The target is the recombination enhancement RecA-dependent nuclease.

Target sequence: MRKDEKEHIEKVVSLGCIVCSGWGIQDSPAEAHHIGNGTMGKKASNFEVIPLCPAHHRLGGYGVAVHAGRKAFESAYGTERELLEIVLEKINE

Starting antibody Fv, with each chain numbered sequentially: VH: QVQLVQSGAEVKKPGSSVKVSCKASGYNFGDLIISWVRQAPGQGLEYLGIIVAGRDITNYNEKFKGRVTITADKSTSTAYMELSSLRSEDTAVYYCAREEITTSSASGVLPVWGQGTMVTVSS VL: DVVMTQSPLSLPVTLGQPASISCRSSQSLLDSDGNTVLYWFQQRPGQSPRRLIYEVSNRDSGVPDRFSGSGSGTDFTLKISRVEAEDVGVYYCMQSVQPPMTFGQGTKLEIK

Predicted complex (target, then binder):
């Protein structure tokens, strides 16, 4: 991983979970979630990541974790692209 | 060093409930994230569910729908698994295991396990 | 649910000889983050499971280098280059690409 990609991911993760912060919960520890068509084997960009806590990333159930069902997650919290736009605005403030 | 210490063995009658505790000790990593896995005698491992204590978010294996309840007390760093309507086939060792939060989620999956709790269901 | 299939289920090995355990998944274990979320666990007799390997090939701290993992997609292998007496136990593969997490049936390794 290139140095600039690593720095970007660290900056994104440092925001905390973007879903939790949208609900007023601050400092929720986050993991990097790469947006896109990962199940199709497509190479994901390290600049297209959103920060999600383990519950919203991989451990929560259908309608909570993006890994458990992207459509249901997006229906509940916004599309991955919409969340990415919010993240990019926050790191450029 | 992180340790998970579980409550002692239990003998239960069919139709009753059991509640197993899992206390995390050692240095603190933020939210307590505990998974539960069981193993019937001579059998393989079976996932029951998980709790993220700081968010009160749970996710259960659908196989145990309606019978398993996982709770946690973050102030005591203790998670609980309750299994209701017990049957003889629920006889198993029940393990708790901790998830860790890392920048790479792959390294955080189930690195630390408790010692196990034997639950025997017999009449 | 993702089905994890191990072979062999019983593996008698002469001390000092290599051992190889296969794990096949019913679907790709590549997640949307680009991680292949395949894990290996060892359960020694009378003990809790212990994670040996995460993300196909990464050994956990304290795991001897005689253990190695490989594979991609749906086919994975755990190898022990020279089996020692303390390696006796049951080995499980596990996936975390889709909830619920699922394990293989286990491979019982024993010294013959």
């Amino acid at each position: 991983m290139r140095k600039d990609e690593k720095e970007h991911i660290e900056k994104v993760v440092s925001l905390g979970c973007i879903v939790c912060s949208g609900w007023g919960i601050q400092d929720s520890p986050a993991e990097a979630h790469h947006i896109g068509n990962g199940t199709m084997g497509k190479k994901a960009s390290n600049f297209e990541v959103i920060p999600l806590c383990p519950a919203h990333h991989r451990l929560g159930g259908y309608g909570v974790a993006v890994h458990a069902g992207r459509k249901a997650f997006e229906s509940a919290y916004g599309t991955e692209r919409e969340l990415l736009e919010i993240v990019l605005e926050k790191i450029n403030e | 060093q992180v340790q998970l210490v579980q409550s002692g063995a239990e003998v239960k009658k069919p139709g009753s409930s059991v509640k197993v505790s899992c206390k995390a000790s050692g240095y603190n990593f933020g939210d307590l994230i505990i998974s539960w896995v069981r193993q019937a005698p001579g059998q393989g491992l079976e996932y029951l569910g998980i709790i993220v204590a700081g968010r009160d978010i749970t996710n259960y294996n659908e196989k145990f729908k309606g019978r398993v309840t996982i709770t946690a007390d973050k102030s005591t760093s203790t998670a609980y698994m309750e299994l209701s309507s017990l049957r003889s086939e629920d006889t198993a060792v029940y393990y708790c295991a901790r998830e860790e939060i890392t920048t790479s989620s792959a390294s955080g999956v189930l690195p630390v396990w408790g010692q196990g709790t034997m639950v025997t269901v017999s009449s | 649910d993702v089905v994890m299939t191990q072979s062999p289920l019983s593996l008698p090995v002469t001390l000092g000889q290599p051992a190889s355990i296969s794990c096949r998944s019913s679907q790709s274990l590549l997640d949307s983050d680009g991680n292949t979320v395949l894990y290996w666990f060892q359960q020694r007799p009378g003990q809790s499971p212990r994670r040996l390997i995460y993300e196909v090939s990464n050994r956990d701290s304290g795991v001897p280098d005689r253990f190695s993992g490989s594979g991609s997609g749906t086919d994975f292998t755990l190898k022990i280059s020279r089996v020692e007496a303390e390696d006796v136990g049951v080995y499980y593969c596990m996936q975390s690409v889709q909830p619920p997490m699922t394990f293989g049936q286990g491979t019982k390794l024993e010294i013959k």

All structures and outcomes here come from comparing computer predictions of the complex, and none is measured.

## Mutant 1: VL 32

Q: VL S32, in CDR-L1, hydrogen bonds to target H67. What does S to D at position 32 do?

A: Predicted affinity is about the same, and the starting design remains the current lead. The antibody shifts, leaving the aspartate just grazing target N37 and G38. VH I57 gains contact with target V64 while VH R55 stops packing against target S28, so gains and losses may cancel.

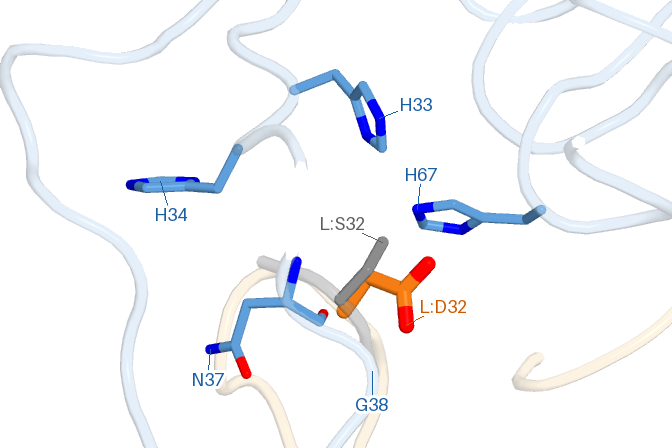
VL S to D at position 32 near target H34, N37, G38 and H67, with the old side chain gray, the new one orange and target residues blue. Here and below, any dashes link polar atoms that lie close in one sampled model; some don't hold up in repeat predictions, and the text doesn't count them.

## Mutant 2: VL 33

Q: VL D33, also in CDR-L1, hydrogen bonds to target H34, H57 and H67 and to the backbone of H34. How does D to F at position 33 fare?

A: Predicted binding is weaker, and the mutant cannot be placed reliably on the target. A phenylalanine side chain is bulky and forms no hydrogen bonds, so it probably cannot replace a carboxylate among these histidines.

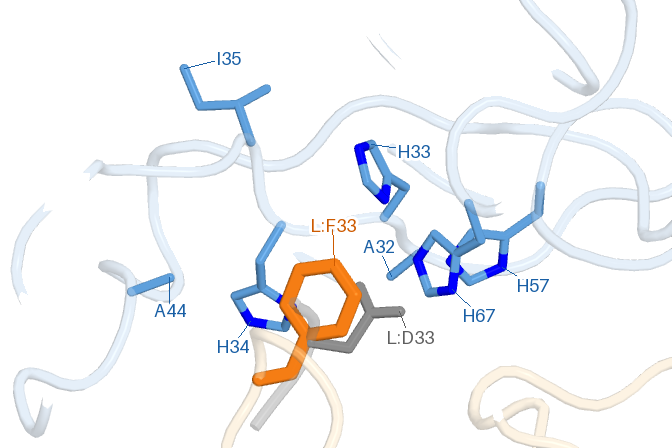
VL D to F at position 33, with target H33, H34, H57 and H67.

## Mutant 3: VH 59 and 101

Q: VH N59, in CDR-H2, hydrogen bonds to the backbone of target L59 and lies against G60 and G61. VH I101, in CDR-H3, rests on target P29 and P54. What follows from N to H at position 59 with I to N at position 101?

A: The pair comes out behind in the prediction, with no dependable structure. Histidine may miss the backbone bond, or polar asparagine may suit the prolines poorly, but the effects cannot be separated.

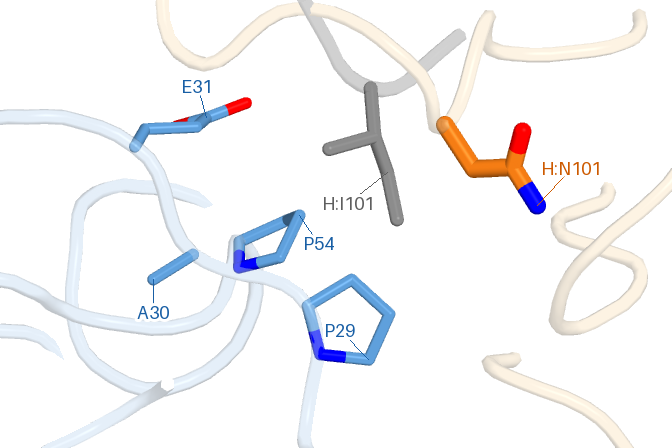
VH I to N at position 101, overlaid on the earlier pose beside target P29, E31 and P54.

## Mutant 4: VH 105

Q: VH S105, in CDR-H3, sits against target E31 and R58. What is the effect of S to A at position 105?

A: The mutation is computed to be unfavorable, and its contacts are uncertain. Alanine differs only in lacking the hydroxyl, which suggests that a small polar group is useful beside these charged residues.

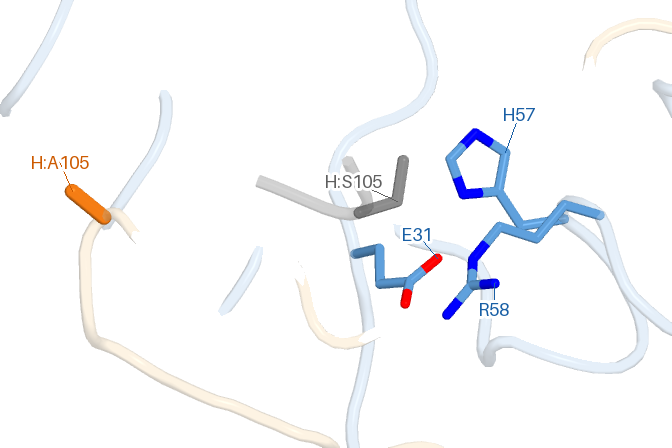
VH S to A at position 105, overlaid on the earlier pose beside target E31, H57 and R58.

## Mutant 5: VH 31 and 57

Q: VH D31, in CDR-H1, only brushes target P29, and VH I57, in CDR-H2, contacts target A55. What about D to G at position 31 with I to F at position 57?

A: The mutant comes out about level with the current lead in the prediction and is not kept. The glycine has no consistent target contact, while the phenylalanine covers target A55, G60 and V64. VH V52 loses its contact with target A55, which may offset the ring's wider reach.

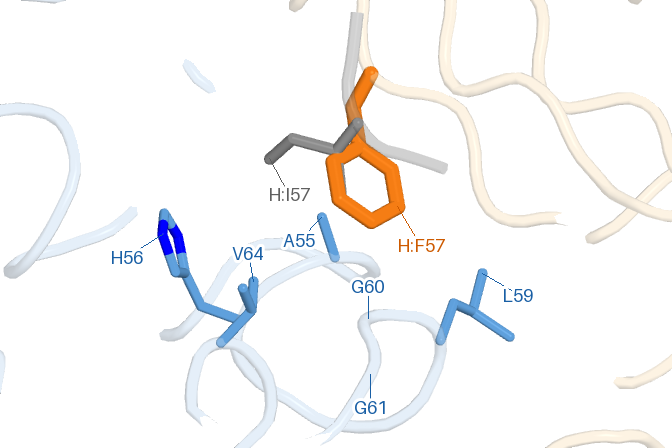
VH I to F at position 57, with target A55, G60 and V64.

## Mutant 6: VH 59 and 99

Q: VH N59 bonds to the backbone of target L59 and touches G60 and G61. VH E99, in CDR-H3, forms a salt bridge with target R58 and leans on L59. How do N to R at position 59 and E to Q at position 99 perform together?

A: Predicted affinity is lower, and no trustworthy pose emerges. Glutamine cannot keep the salt bridge, and both mutations make the antibody more positive near target R58. Either could be responsible.

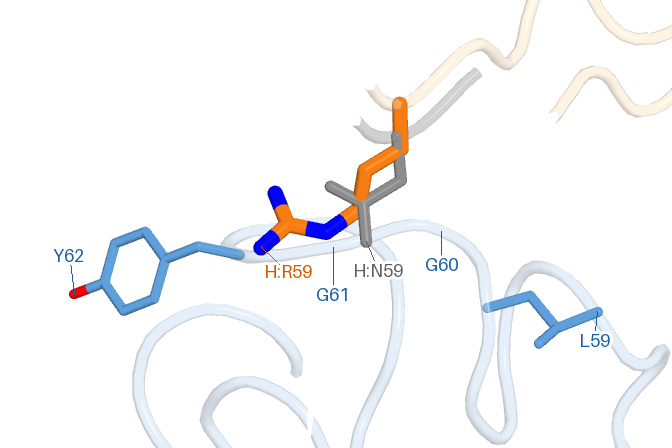
VH N to R at position 59, with target L59, G60, G61 and Y62.

## Mutant 7: VH 55 and VL 33

Q: VH R55, in CDR-H2, lies against target I25 and S28 and hydrogen bonds to S28. VL D33 bonds to target H34, H57 and H67. What happens with R to L at VH position 55 and D to Q at VL position 33?

A: The combination is predicted to destabilize the complex, and its geometry is unclear. Losing the aspartate is a plausible cause, given mutant 2, though the leucine's share is unknown.

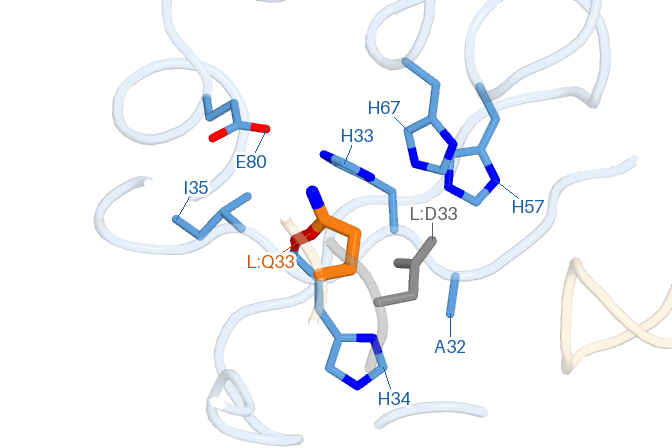
VL D to Q at position 33, with target H33, H34, H57 and H67.

## Mutant 8: VL 33

Q: What comes of D to G at position 33 of VL, which removes the side chain that bonds to target H34, H57 and H67?

A: This mutant falls behind the current lead in the prediction and has no reliable placement. Since glycine adds no bulk, crowding alone is unlikely to explain the results here. The missing carboxylate is the common thread.

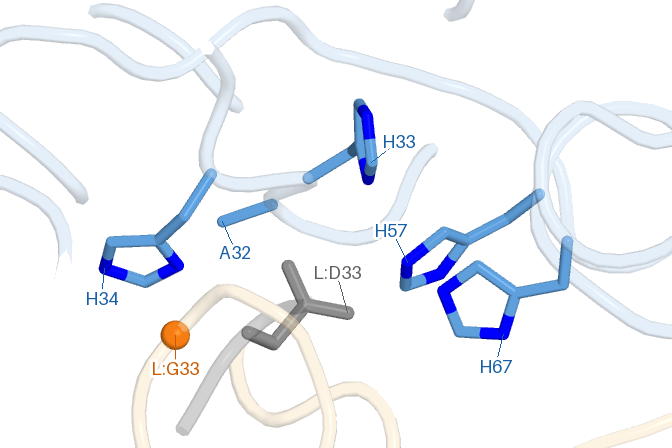
VL D to G at position 33, with target H34, H57 and H67.

## Mutant 9: VH 105

Q: With VH S105 lying against target E31 and R58, what does S to R at position 105 bring?

A: Predicted binding is weaker, and the new contacts cannot be assigned. Arginine could in principle pair with target E31, but it may be too long or be repelled by target R58. Taken with the alanine result, this suggests a site suited to something both small and polar.

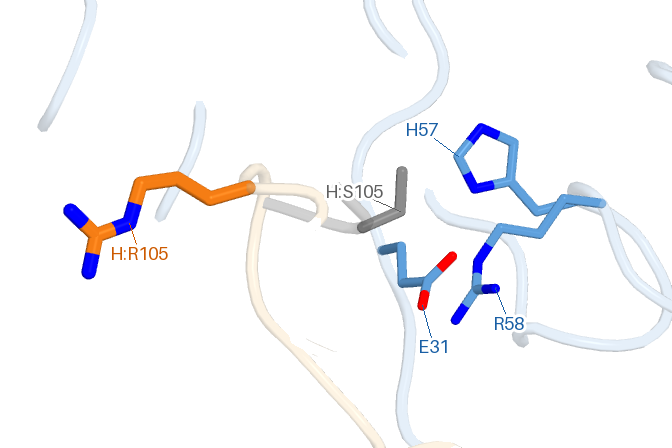
VH S to R at position 105, overlaid on the earlier pose beside target E31, H57 and R58.

## Mutant 10: VH 101

Q: VH I101 rests on target P29 and P54. How does I to S at position 101 compare?

A: Predicted affinity hardly changes, and the current lead keeps isoleucine. The antibody adopts a different pose, with the serine against target L59, so the tie does not show that serine can replace isoleucine on the prolines.

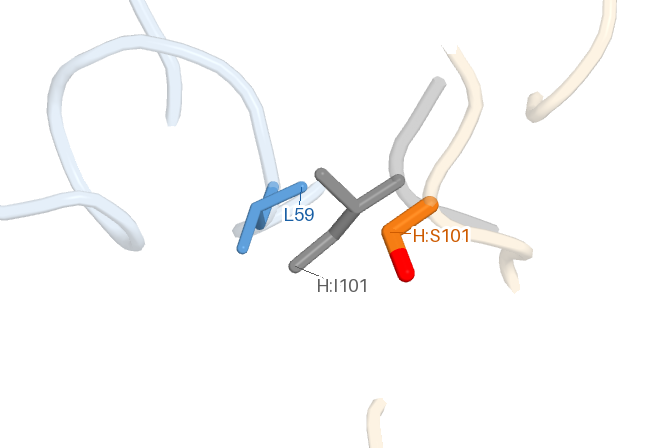
VH I to S at position 101 near target L59, with the earlier antibody overlaid on the new pose.

## Mutant 11: VH 55 and 57

Q: VH R55 contacts target I25 and S28, and VH I57 contacts target A55. What results from R to M at position 55 with I to W at position 57?

A: The pair is computed to be roughly neutral and is not carried forward. Methionine reaches target C20 and C53, tryptophan covers target A55, L59 and G60, and VL D33 gains a hydrogen bond to target H33. However, VH I33, V52 and N59 lose their packing against target P54, A55 and G60, respectively. As in mutant 5, a large ring may displace as much as it adds.

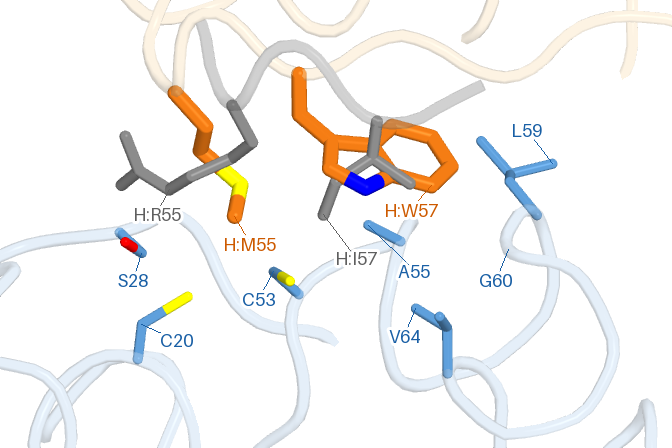
VH R to M at position 55 and I to W at position 57, with target C20, C53, A55, L59 and G60.

## Mutant 12: VH 55

Q: VH R55 lies along target I25 and S28, hydrogen bonding to the latter. What does R to H at position 55 do alone?

A: Predicted affinity is higher, and this mutant becomes the current lead. Histidine settles against target C20 and C53, where a compact ring may fit better than a long, charged chain. Methionine reaches the same cysteines in mutant 11 without a net gain, but the accompanying tryptophan clouds that comparison.

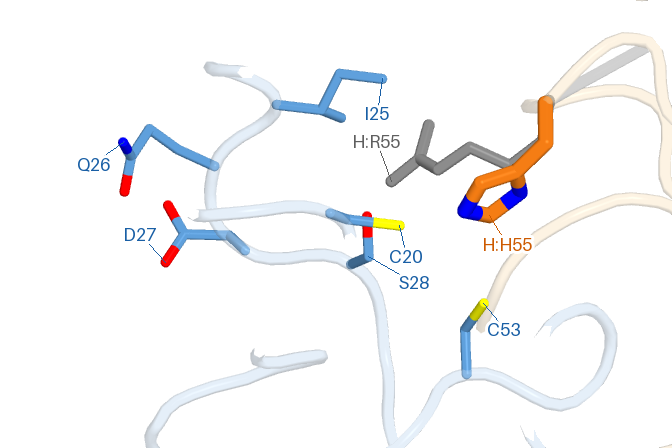
VH R to H at position 55, with target C20, I25, S28 and C53.

## Mutant 13: VL 33

Q: In the current lead, VL D33 still bonds to target H34, H57 and H67, and it also packs against H34. How does D to N at position 33 turn out?

A: It is predicted to destabilize the complex, with no well-defined pose. Asparagine is nearly the same size as aspartate and can hydrogen bond, so the negative charge itself probably matters.

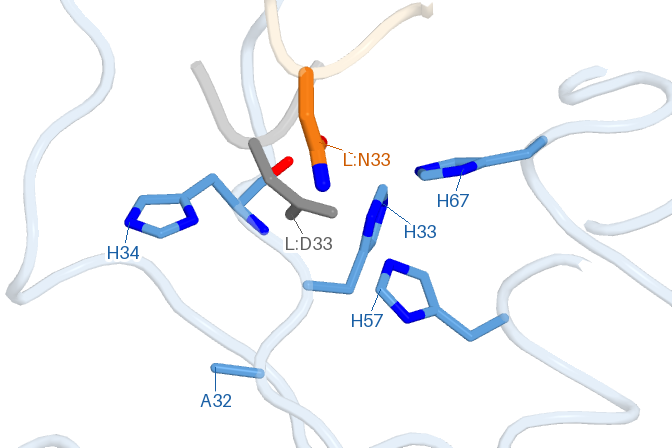
VL D to N at position 33, with target H34, H57 and H67.

## Mutant 14: VH 30 and 54

Q: VH G30, in CDR-H1, just grazes target P29, and VH G54, in CDR-H2, makes no lasting target contact. What about G to K at position 30 with G to L at position 54?

A: Predicted binding is stronger, and both mutations join VH H55 in the current lead. Lysine lies against target P29 and leucine against target S28. The side chains probably fill space that the glycines leave empty along this loop, though neither can be credited alone.

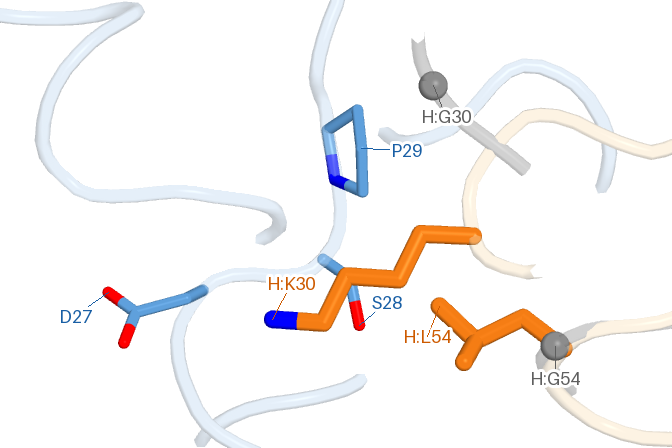
VH G to K at position 30 and G to L at position 54 near target D27, S28 and P29, with the earlier antibody overlaid on the new pose.

## Mutant 15: VH 101 and VL 101

Q: VH I101 now touches target P29, E31 and P54, while VL M101, in CDR-L3, skims target L59. What follows from I to W at VH position 101 and M to W at VL position 101?

A: The mutant comes out behind in the prediction. VH W101 keeps the isoleucine's partners and adds packing and a hydrogen bond to the backbone at target A30. VL W101 and VH I33 both press against target L59. These added contacts do not explain the result.

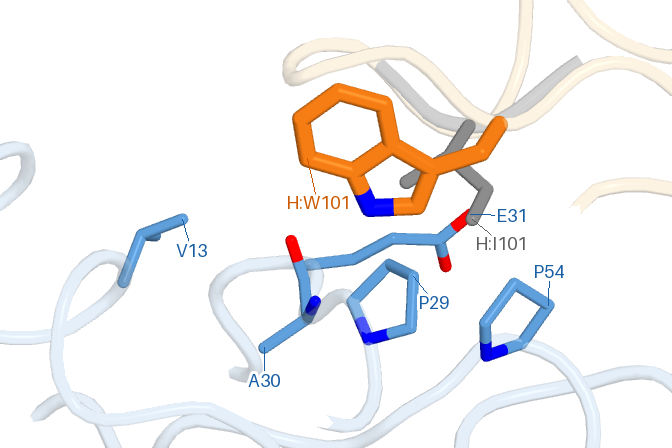
VH I to W at position 101, with target P29, A30, E31 and P54.

## Mutant 16: VL 33 and 99

Q: VL D33 bonds to target H34, H57 and H67, and VL P99, in CDR-L3, lightly touches target R58 and A68. How do D to Q at position 33 and P to D at position 99 fare?

A: Predicted affinity is far lower. Glutamine packs against target H33 and H34, bonding to H33 and the H34 backbone, but the bonds to the H34, H57 and H67 side chains are gone. VL D31 and S32 also lose hold of target H67, and the new aspartate only brushes target G61 and A68. The disrupted histidine network is the likely cause, although VL D99 may contribute.

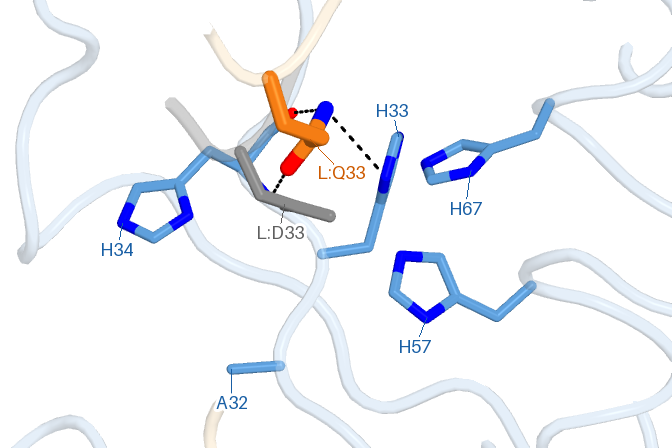
VL D to Q at position 33, with target H33, H34, H57 and H67.

## Mutant 17: VH 104 and VL 99

Q: VH S104, in CDR-H3, scarcely reaches target M1, and VL P99 grazes target R58 and A68. What happens with S to T at VH position 104 and P to S at VL position 99?

A: The pair is computed to be favorable, and both mutations enter the current lead. Threonine rests against I9 in a target helix, while the serine has no consistent target contact. The added methyl group may suit that hydrophobic partner, or replacing proline may relax CDR-L3. Neither mutation is tested alone.

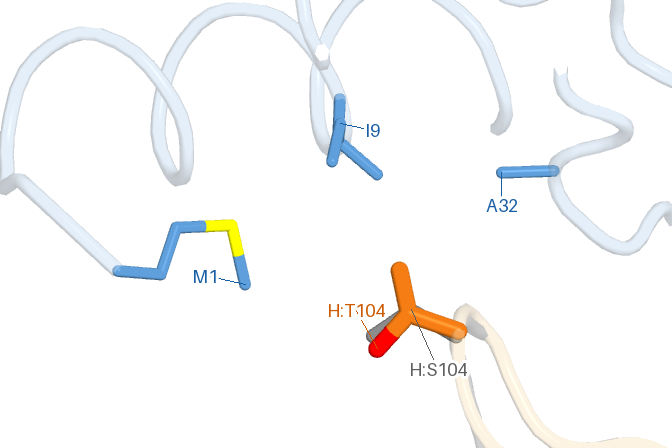
VH S to T at position 104, with target M1, I9 and A32.

## The final design

Mutant 17 is the best overall and comes out far ahead of the start in the prediction, with moderate confidence in its modelled interface. It carries the new residues K30, L54, H55 and T104 in VH and S99 in VL.

Final sequence: VH: QVQLVQSGAEVKKPGSSVKVSCKASGYNFKDLIISWVRQAPGQGLEYLGIIVALHDITNYNEKFKGRVTITADKSTSTAYMELSSLRSEDTAVYYCAREEITTTSASGVLPVWGQGTMVTVSS VL: DVVMTQSPLSLPVTLGQPASISCRSSQSLLDSDGNTVLYWFQQRPGQSPRRLIYEVSNRDSGVPDRFSGSGSGTDFTLKISRVEAEDVGVYYCMQSVQSPMTFGQGTKLEIK

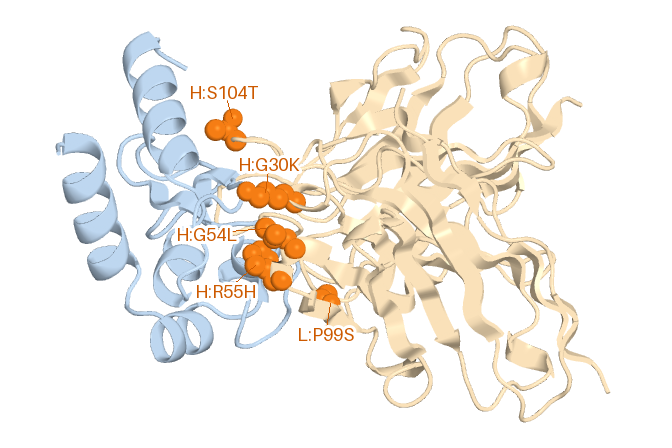
The whole final complex, with the target pale blue, the antibody pale orange and side chains that differ from the start as orange spheres.

## What the target wants from a binder

The predictions most consistently favor aspartate at VL 33, facing target H34, H57 and H67, with VL D31 and S32 also engaging H67. In CDR-H3 they favor small, polar serine at VH 105 over alanine or arginine. VH E99, which pairs with target R58, and VH N59, which bonds to the target L59 backbone, also seem worth keeping, though each is changed only alongside another mutation.

Around these polar contacts, the predictions favor modestly sized side chains that pack well. VH I33, I50, V52, I57 and I101 cover the nonpolar surface of target P29, P54, A55, L59 and V64. Histidine is preferred to arginine at VH 55, near target C20 and S28. VH K30 and L54 are favored as a pair along target P29 and S28, as is VH T104, against target I9, together with VL S99.

The predictions argue against replacing VL D33, even with asparagine, and against putting tryptophan at position 101 of both chains. Large aromatic rings at VH 57 bring no net gain in the pairs tried, so extra contact from a bigger side chain need not mean stronger predicted binding.